Mutations in an antibody Fv against a phage head-tail joining protein

The target was a phage head-tail joining protein from Ligilactobacillus.

Target sequence: MRISAIDVGNIVKTLDEFDNTNTFIMREIPQTILESKKLPFAQITFLGNSPFDYASNFKRGELSESQIDIYVKDNKTGEKLTNSVEKALKNSDFEVYFTDFSTNYEYDFQVLRFRVRRYQIIK

Starting Fv, numbered sequentially along each chain: VH: QVQLVQSGAEVKKPGASVKVSCKASGYTDDEELINWVRQAPGQGLEWMGDILIDDGYTQYDKKFQGRVTMTRDTSISTAYMELSRLRSDDTAVYYCARYLVNEIFSDDGVVWGQGTTVTVSS VL: DIQMTQSPSFLSASVGDRVTITCRASQGIFKGLAWYQQKPEKAPKRLIYAASKLVSGVPSRFSGSGSGTEFTLTISSLQPEDFATYYCQQNLLSPPTFGQGTKLEIK

Computed backbone of the complex, before any changes:
Amino acid sequence: MRISAIDVGNIVKTLDEFDNTNTFIMREIPQTILESKKLPFAQITFLGNSPFDYASNFKRGELSESQIDIYVKDNKTGEKLTNSVEKALKNSDFEVYFTDFSTNYEYDFQVLRFRVRRYQIIK
Amino acid sequence: QVQLVQSGAEVKKPGASVKVSCKASGYTDDEELINWVRQAPGQGLEWMGDILIDDGYTQYDKKFQGRVTMTRDTSISTAYMELSRLRSDDTAVYYCARYLVNEIFSDDGVVWGQGTTVTVSS
Amino acid sequence: DIQMTQSPSFLSASVGDRVTITCRASQGIFKGLAWYQQKPEKAPKRLIYAASKLVSGVPSRFSGSGSGTEFTLTISSLQPEDFATYYCQQNLLSPPTFGQGTKLEIK
């Protein structure tokens, strides 16, 4: 369900580092943001749904998956934001099931990626 | 400034269907949600569901699942809500509201239509 | 779903009074709260977004505060046009949910 990516993006906006001006939900990062080189900024991408049934087959559900990409200046900032993102998701129905942190030497950026999922019963 | 203009009042008999339209002055390239909210006489606001304008993906409240269909026609910037098998307790004012996904927490992020009165009586 | 509970359900006040309406969320919603005013036979009008920010054109006598689970709407000096029903709404997580409303009546 694409709505889960909206919920994820709204949770990210609760972090002090993010607001409407630097968080991009299900859209491309604007060229003006890329050119400003003002960090951090975030992008939320909907990855899709997978069917998921209970063992009893009386209920049907879906796993919805989204990705959070956070662009930061350095590794120290990335580690701090990793903790903040995980804390913000702690009391939600989202589970972080993948985390990656990579260096892009050409752009002087660090990219912090999370993949998150939420199980939802569909009737 | 974006405006949402809804179709006119409807009087229906139990068992019929109603389709309410919600015309926007235009859609943007950003992700937009059209929410449908109803209000029975003397009651509060009740969320029915929403639709993403980009791909037509819908979400319905479980109370209305199986009776409600939300659609849109991007060529004329119009969203629709159809409620079937009407009963007297479906008498309400039906509102559409446009939410900008990336601007929900901003001044311009939400705009409401004027409302459409649907009366269901025998 | 996140439950929103308003109090009081009814409030009787006079022009010039300071009034306060409260809204409680069943779980933390940070600042993801809006306040609406609704007059009879009119669509709801948004007054406050992000818990405390005034929508453009809303009189400064309206203010909002709170975060987490507890929120307030305050009208500092009640005017005749402020007699209406007021709703809070959370819009952090889908589905967006409304409080049951507070009817503000002239005393």

All structures and effects described here were computed from predictions of the interface, and none was measured.

Round 1. Heavy-chain Glu31Ile, in CDR-H1, gave a better predicted binder. Isoleucine gave up glutamate's salt bridge to target Arg2 but still lay against target Met26, which probably suits a nonpolar neighbour. Heavy-chain Asp29 also gained a salt bridge to target Arg27, and heavy-chain Leu52 reached target Ile3. This variant became the best design so far.

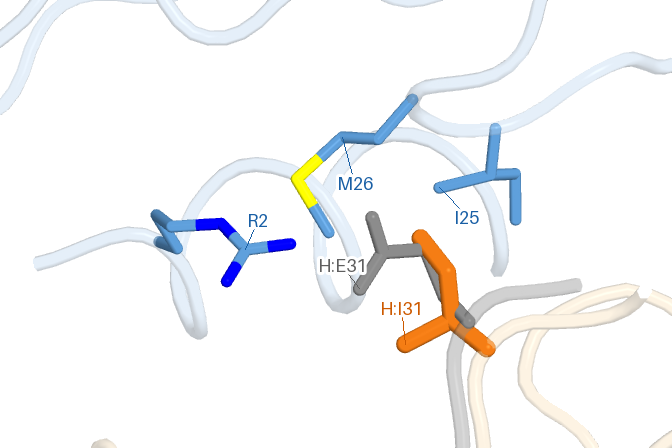
Heavy-chain Glu31Ile with target Arg2, Ile25 and Met26, showing the old side chain in gray, the new in orange and target residues in blue. These views use one predicted model apiece and draw its polar contacts as dashes; a bond that most other predictions lack is treated as absent in the text.

Round 2. Heavy-chain Asn102Asp, in CDR-H3, was predicted to be severely damaging. Asparagine had hydrogen-bonded to the backbone of target Ile25, packed against target Ile25 and Arg27, and bonded through its own backbone to target Lys13. The variant could not be placed reliably, perhaps because aspartate lacks the amide that can donate a hydrogen bond to the target strand.

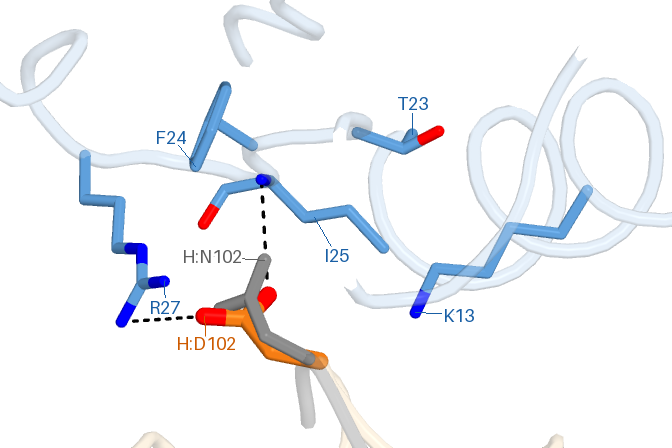
Heavy-chain Asn102Asp with target Lys13, Ile25 and Arg27.

Round 3. Heavy-chain Asn102Trp made a far poorer predicted binder. No dependable binding arrangement emerged. The bulky indole probably could not fit where the small amide had met the backbone of target Ile25.

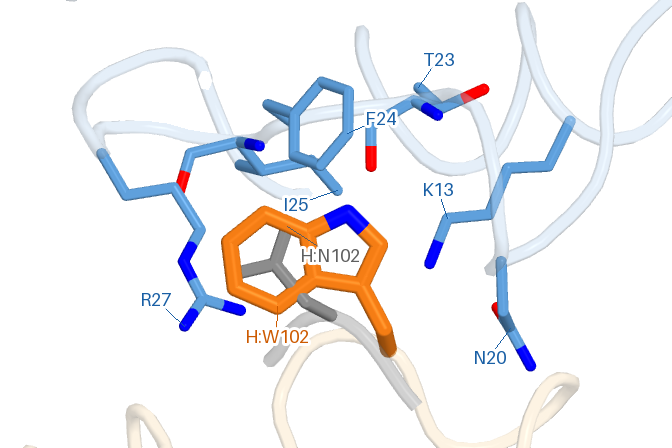
Heavy-chain Asn102Trp, overlaid on the earlier design's pose, with target Lys13, Ile25 and Arg27.

Round 4. Heavy-chain Leu33Ser, in CDR-H1, was predicted to do substantial damage. Leucine had rested on target Ile3, whereas serine made no lasting contact. The Fv shifted, breaking the salt bridges from heavy-chain Asp29 to target Arg27 and from heavy-chain Asp54 and Asp55 to target Arg2. Nonpolar bulk here may hold the neighbouring charges in register.

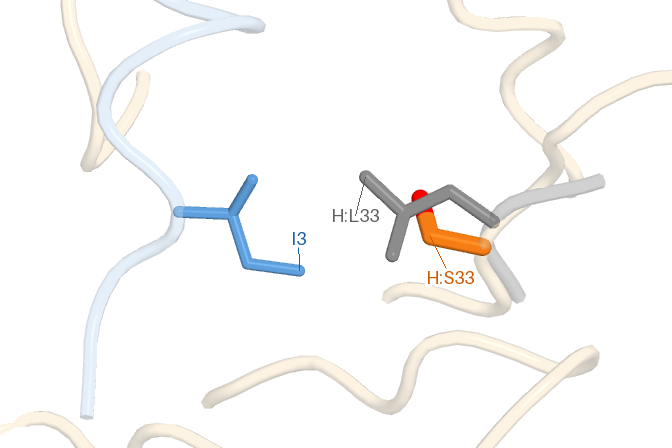
Heavy-chain Leu33Ser with target Ile3.

Round 5. Heavy-chain Tyr57Glu, in CDR-H2, was predicted to be advantageous. Tyrosine had contacted target Met1 and Ile3; glutamate lay against target Met1 and Arg2 and hydrogen-bonded to the latter's backbone. A carboxylate plausibly suits the start of a helix, where backbone NH groups are exposed. The mutation joined heavy-chain Ile31 in the best design so far.

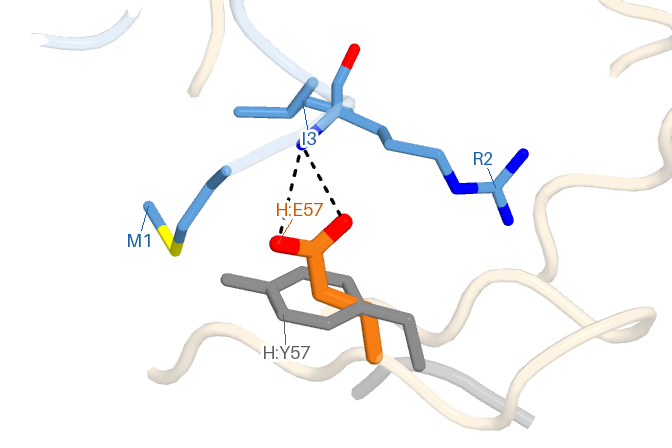
Heavy-chain Tyr57Glu with target Met1, Arg2 and Ile3.

Round 6. Light-chain Phe30Leu, in CDR-L1, was predicted to be tolerated, with little net effect. Leucine kept the contact with target Thr14 and exchanged target Ala88 for Ile11, suggesting that an aliphatic side chain serves about as well as a ring. Phenylalanine was retained.

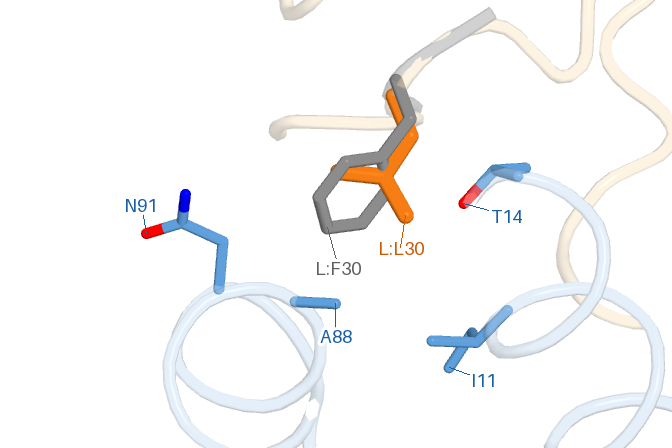
Light-chain Phe30Leu with target Ile11, Thr14 and Ala88.

Round 7. Heavy-chain Asn102Asp, now in the design carrying heavy-chain Glu57, yielded a much poorer predicted binder. Aspartate touched only target Asn20, losing the hydrogen bonds to target Lys13 and Ile25 and the packing against Ile25 and Arg27. New contacts from heavy-chain Ile104 to target Asn10 and heavy-chain Phe105 to target Thr14 evidently did not compensate.

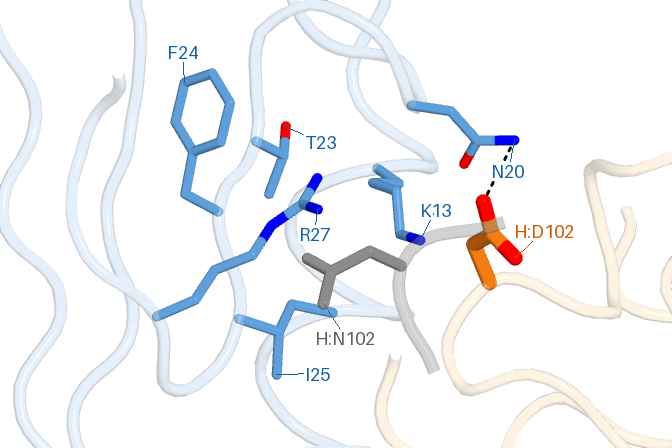
Heavy-chain Asn102Asp with target Lys13, Asn20, Ile25 and Arg27.

Round 8. Heavy-chain Gln59Ile, in CDR-H2, left predicted binding essentially unchanged. Glutamine had only grazed target Met1 and Ile3. Isoleucine packed against both, and light-chain Ser94 also reached target Ile3. The contacts did not explain why this brought no benefit, and the mutation was not kept.

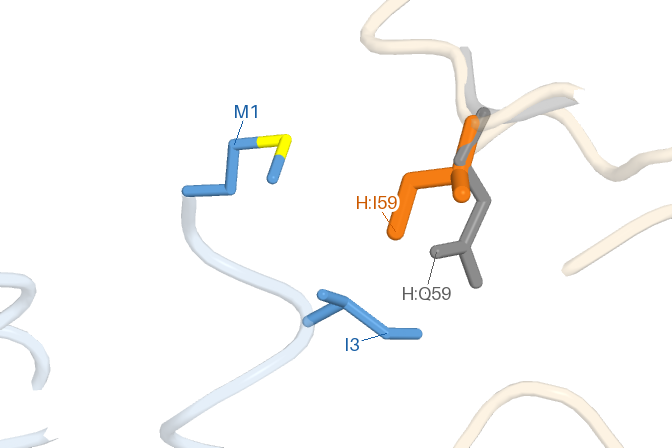
Heavy-chain Gln59Ile with target Met1 and Ile3.

Round 9. Heavy-chain Leu33Ile was predicted to be neutral. The contact moved from target Ile3 to Ile6, one helical turn along. Unlike serine, isoleucine preserved leucine's size and nonpolar character, which probably accounted for the tolerance. Leucine stayed.

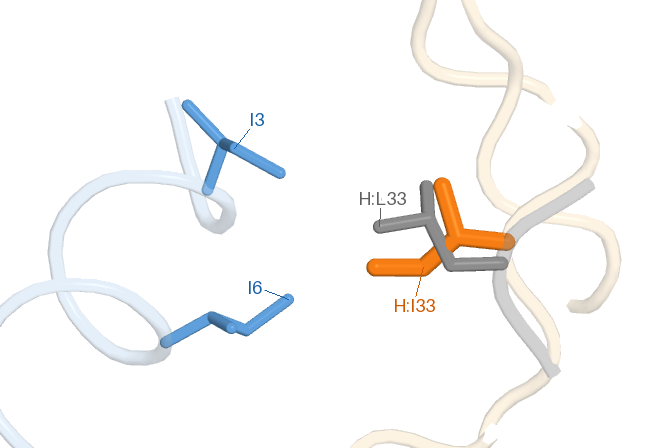
Heavy-chain Leu33Ile with target Ile3 and Ile6.

Round 10. With heavy-chain Gln59Trp, the Fv was a poorer predicted binder. Tryptophan replaced glutamine's glancing contacts by leaning on target Met1 and Arg2, but the Fv moved, possibly to accommodate the large ring. Target Arg2 exchanged heavy-chain Asp54 and Asp55 for Asp50, and heavy-chain Leu33 left target Ile3. Contacts gained with target Lys13 and Leu15 apparently fell short of these losses.

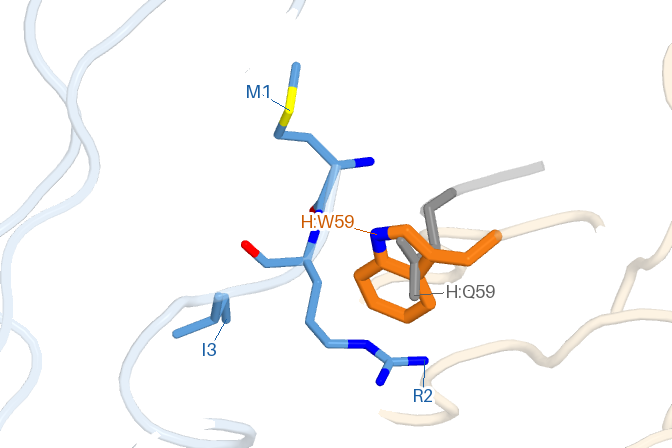
Heavy-chain Gln59Trp with target Met1, Arg2 and Ile3.

Round 11. Heavy-chain Val101Trp, in CDR-H3, was predicted to be highly damaging. Valine had nestled against target Ile6 and Ile25, spanning a helix and a strand. The variant had no trustworthy placement, suggesting that this nonpolar site was too small for tryptophan.

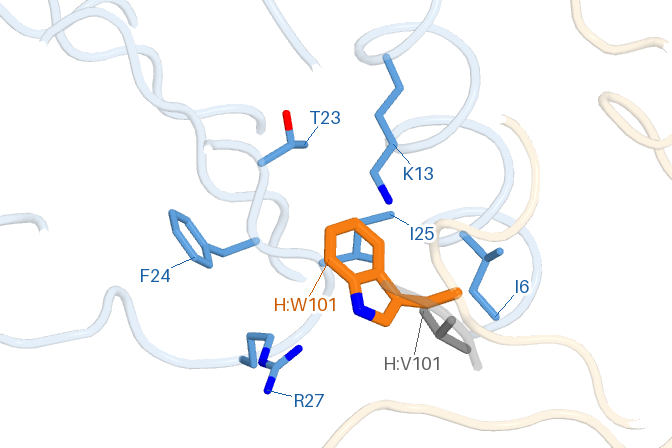
Heavy-chain Val101Trp, overlaid on the earlier design's pose, with target Ile6, Lys13 and Ile25.

Round 12. Heavy-chain Asn102Glu produced a far poorer predicted binder. The complex could not be modelled with confidence. Glutamate is longer than asparagine and, like aspartate, lacks a side-chain donor for the backbone of target Ile25. Together, the substitutions here implied a need for both compactness and hydrogen-bond donation.

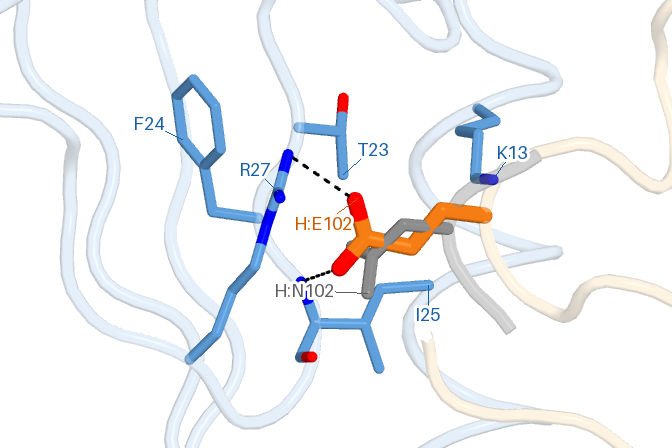
Heavy-chain Asn102Glu with target Lys13, Ile25 and Arg27.

Round 13. Heavy-chain Phe105Leu, in CDR-H3, was predicted to be damaging. The residue's backbone still bonded to target Asn20, but its packing against target Asn10 and Lys13 disappeared. Leucine probably lacked the ring's reach and broad face, and a new contact between heavy-chain Gln65 and target Lys123 did not make up the difference.

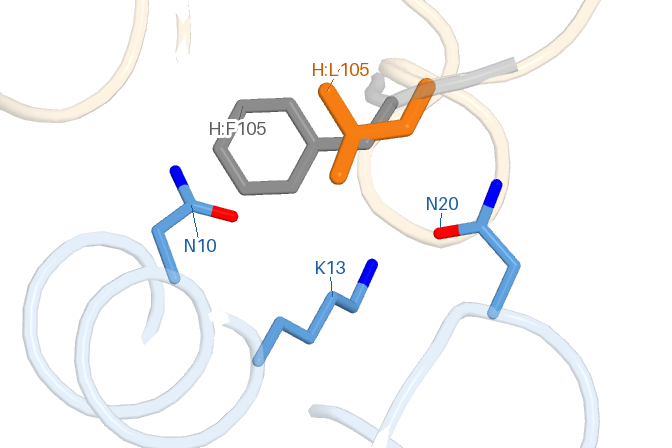
Heavy-chain Phe105Leu with target Asn10, Lys13 and Asn20.

Round 14. Heavy-chain Leu52Tyr, in CDR-H2, resulted in a much poorer predicted binder. Leucine had lain along target Arg2, whereas tyrosine met target Ile3 in a displaced complex. Heavy-chain Leu33 lost that isoleucine, and target Arg2 again traded heavy-chain Asp54 and Asp55 for Asp50. The larger side chain may have crowded the arginine's site.

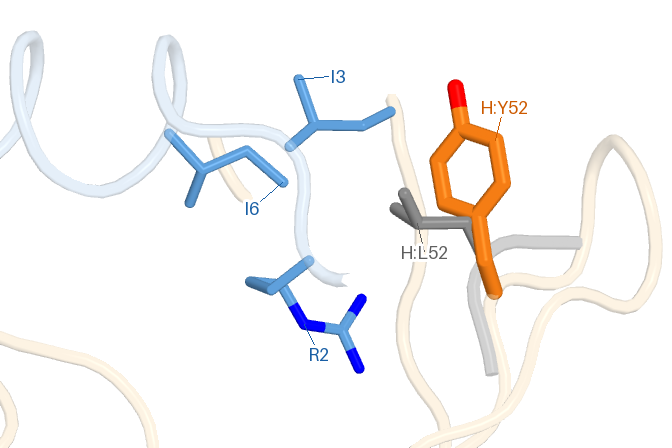
Heavy-chain Leu52Tyr with target Arg2, Ile3 and Ile6.

Round 15. For light-chain Leu93Gly, in CDR-L3, the predicted damage was large. Leucine had covered target Asp7 and Ile11, while glycine held no consistent contact. The Fv repositioned, gaining contacts with target Lys13, Leu15 and Asp16 but losing both salt bridges to target Arg2 and the packing of heavy-chain Leu33. The leucine probably braced the Fv against the helix, and glycine may also have loosened the loop.

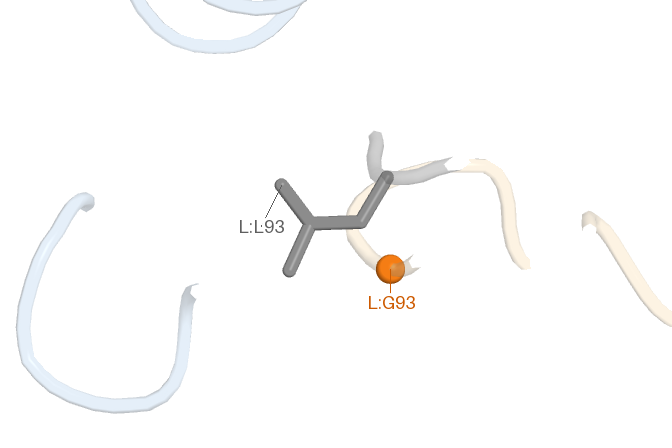
Light-chain Leu93Gly, with the old binder overlaid on the new pose and no target residue near enough to draw.

Round 16. Light-chain Pro96Phe, in CDR-L3, made the Fv a better predicted binder. Proline had made no persistent contact, and phenylalanine merely brushed target Asn10, so direct contact explained little. The effect may have been indirect: heavy-chain Leu52 reached target Ile6, heavy-chain Glu57 hydrogen-bonded to the backbone of target Ile3, and light-chain Ser94 packed against that same residue. The mutation was carried forward.

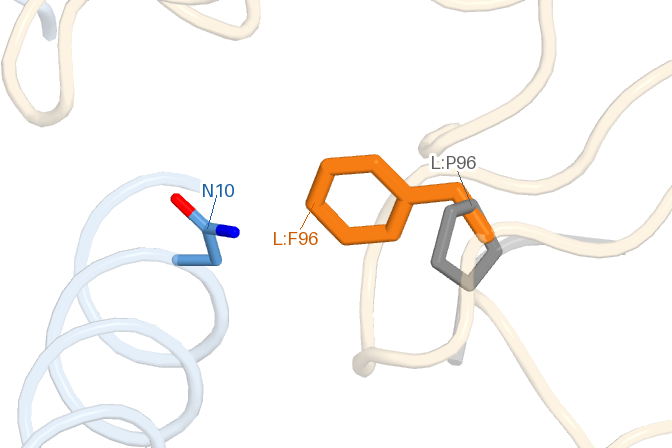
Light-chain Pro96Phe with target Asn10.

Round 17. Heavy-chain Phe105His gave a poorer predicted binder. Histidine kept neither the packing against target Asn10 and Lys13 nor the backbone bond to target Asn20. As the Fv shifted, target Arg2 lost heavy-chain Leu52 and Asp54 and gained Asp50, while target Ile3 exchanged heavy-chain Leu33 for Leu52. A smaller, more polar ring seemed an inadequate substitute.

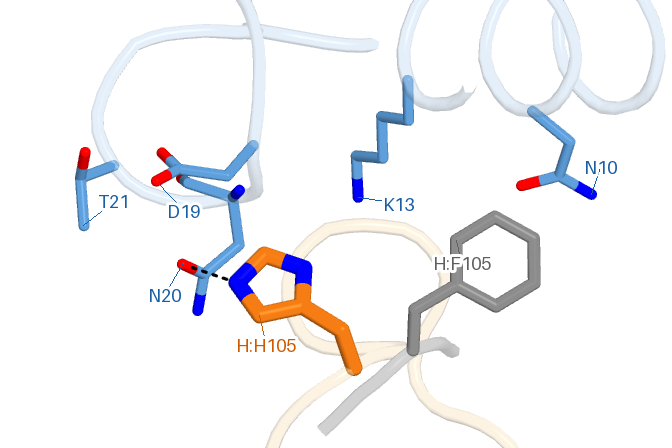
Heavy-chain Phe105His with target Asn10, Lys13 and Asn20.

The best design overall combined heavy-chain Glu31Ile and Tyr57Glu with light-chain Pro96Phe. It was a far better predicted binder than the starting Fv, with a confidently modelled interface.

Its sequence: VH: QVQLVQSGAEVKKPGASVKVSCKASGYTDDIELINWVRQAPGQGLEWMGDILIDDGETQYDKKFQGRVTMTRDTSISTAYMELSRLRSDDTAVYYCARYLVNEIFSDDGVVWGQGTTVTVSS VL: DIQMTQSPSFLSASVGDRVTITCRASQGIFKGLAWYQQKPEKAPKRLIYAASKLVSGVPSRFSGSGSGTEFTLTISSLQPEDFATYYCQQNLLSPFTFGQGTKLEIK

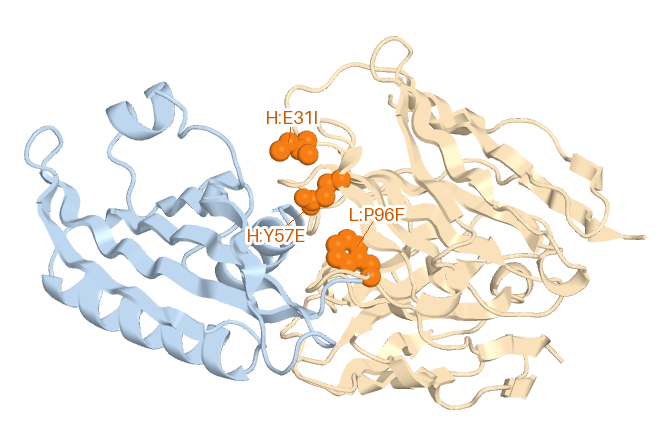
The final complex, with the target in pale blue, the binder in pale orange and side chains that differ from the start as orange spheres.

Against this target, the predictions favored a closely fitted heavy-chain CDR-H3: compact, nonpolar Val101 against target Ile6 and Ile25, the Asn102 amide at the backbone of target Ile25, and the Phe105 ring over target Asn10 and Lys13. Around target Arg2, they favored heavy-chain Leu52 alongside acidic Asp54, Asp55 and Glu57. Medium-sized aliphatic side chains suited heavy-chain positions 31 and 33 and light-chain position 93, and phenylalanine was preferred to proline at light-chain 96. Light-chain 30 accepted phenylalanine or leucine, and heavy-chain 59 glutamine or isoleucine.

The predictions disfavored acids at heavy-chain 102, large aromatic rings at heavy-chain 52, 59, 101 and 102, leucine or histidine at heavy-chain 105, and very small residues at heavy-chain 33 or light-chain 93. Every variant that shifted the Fv and separated heavy-chain Asp54 from target Arg2 was a poorer predicted binder, whatever new contacts it made.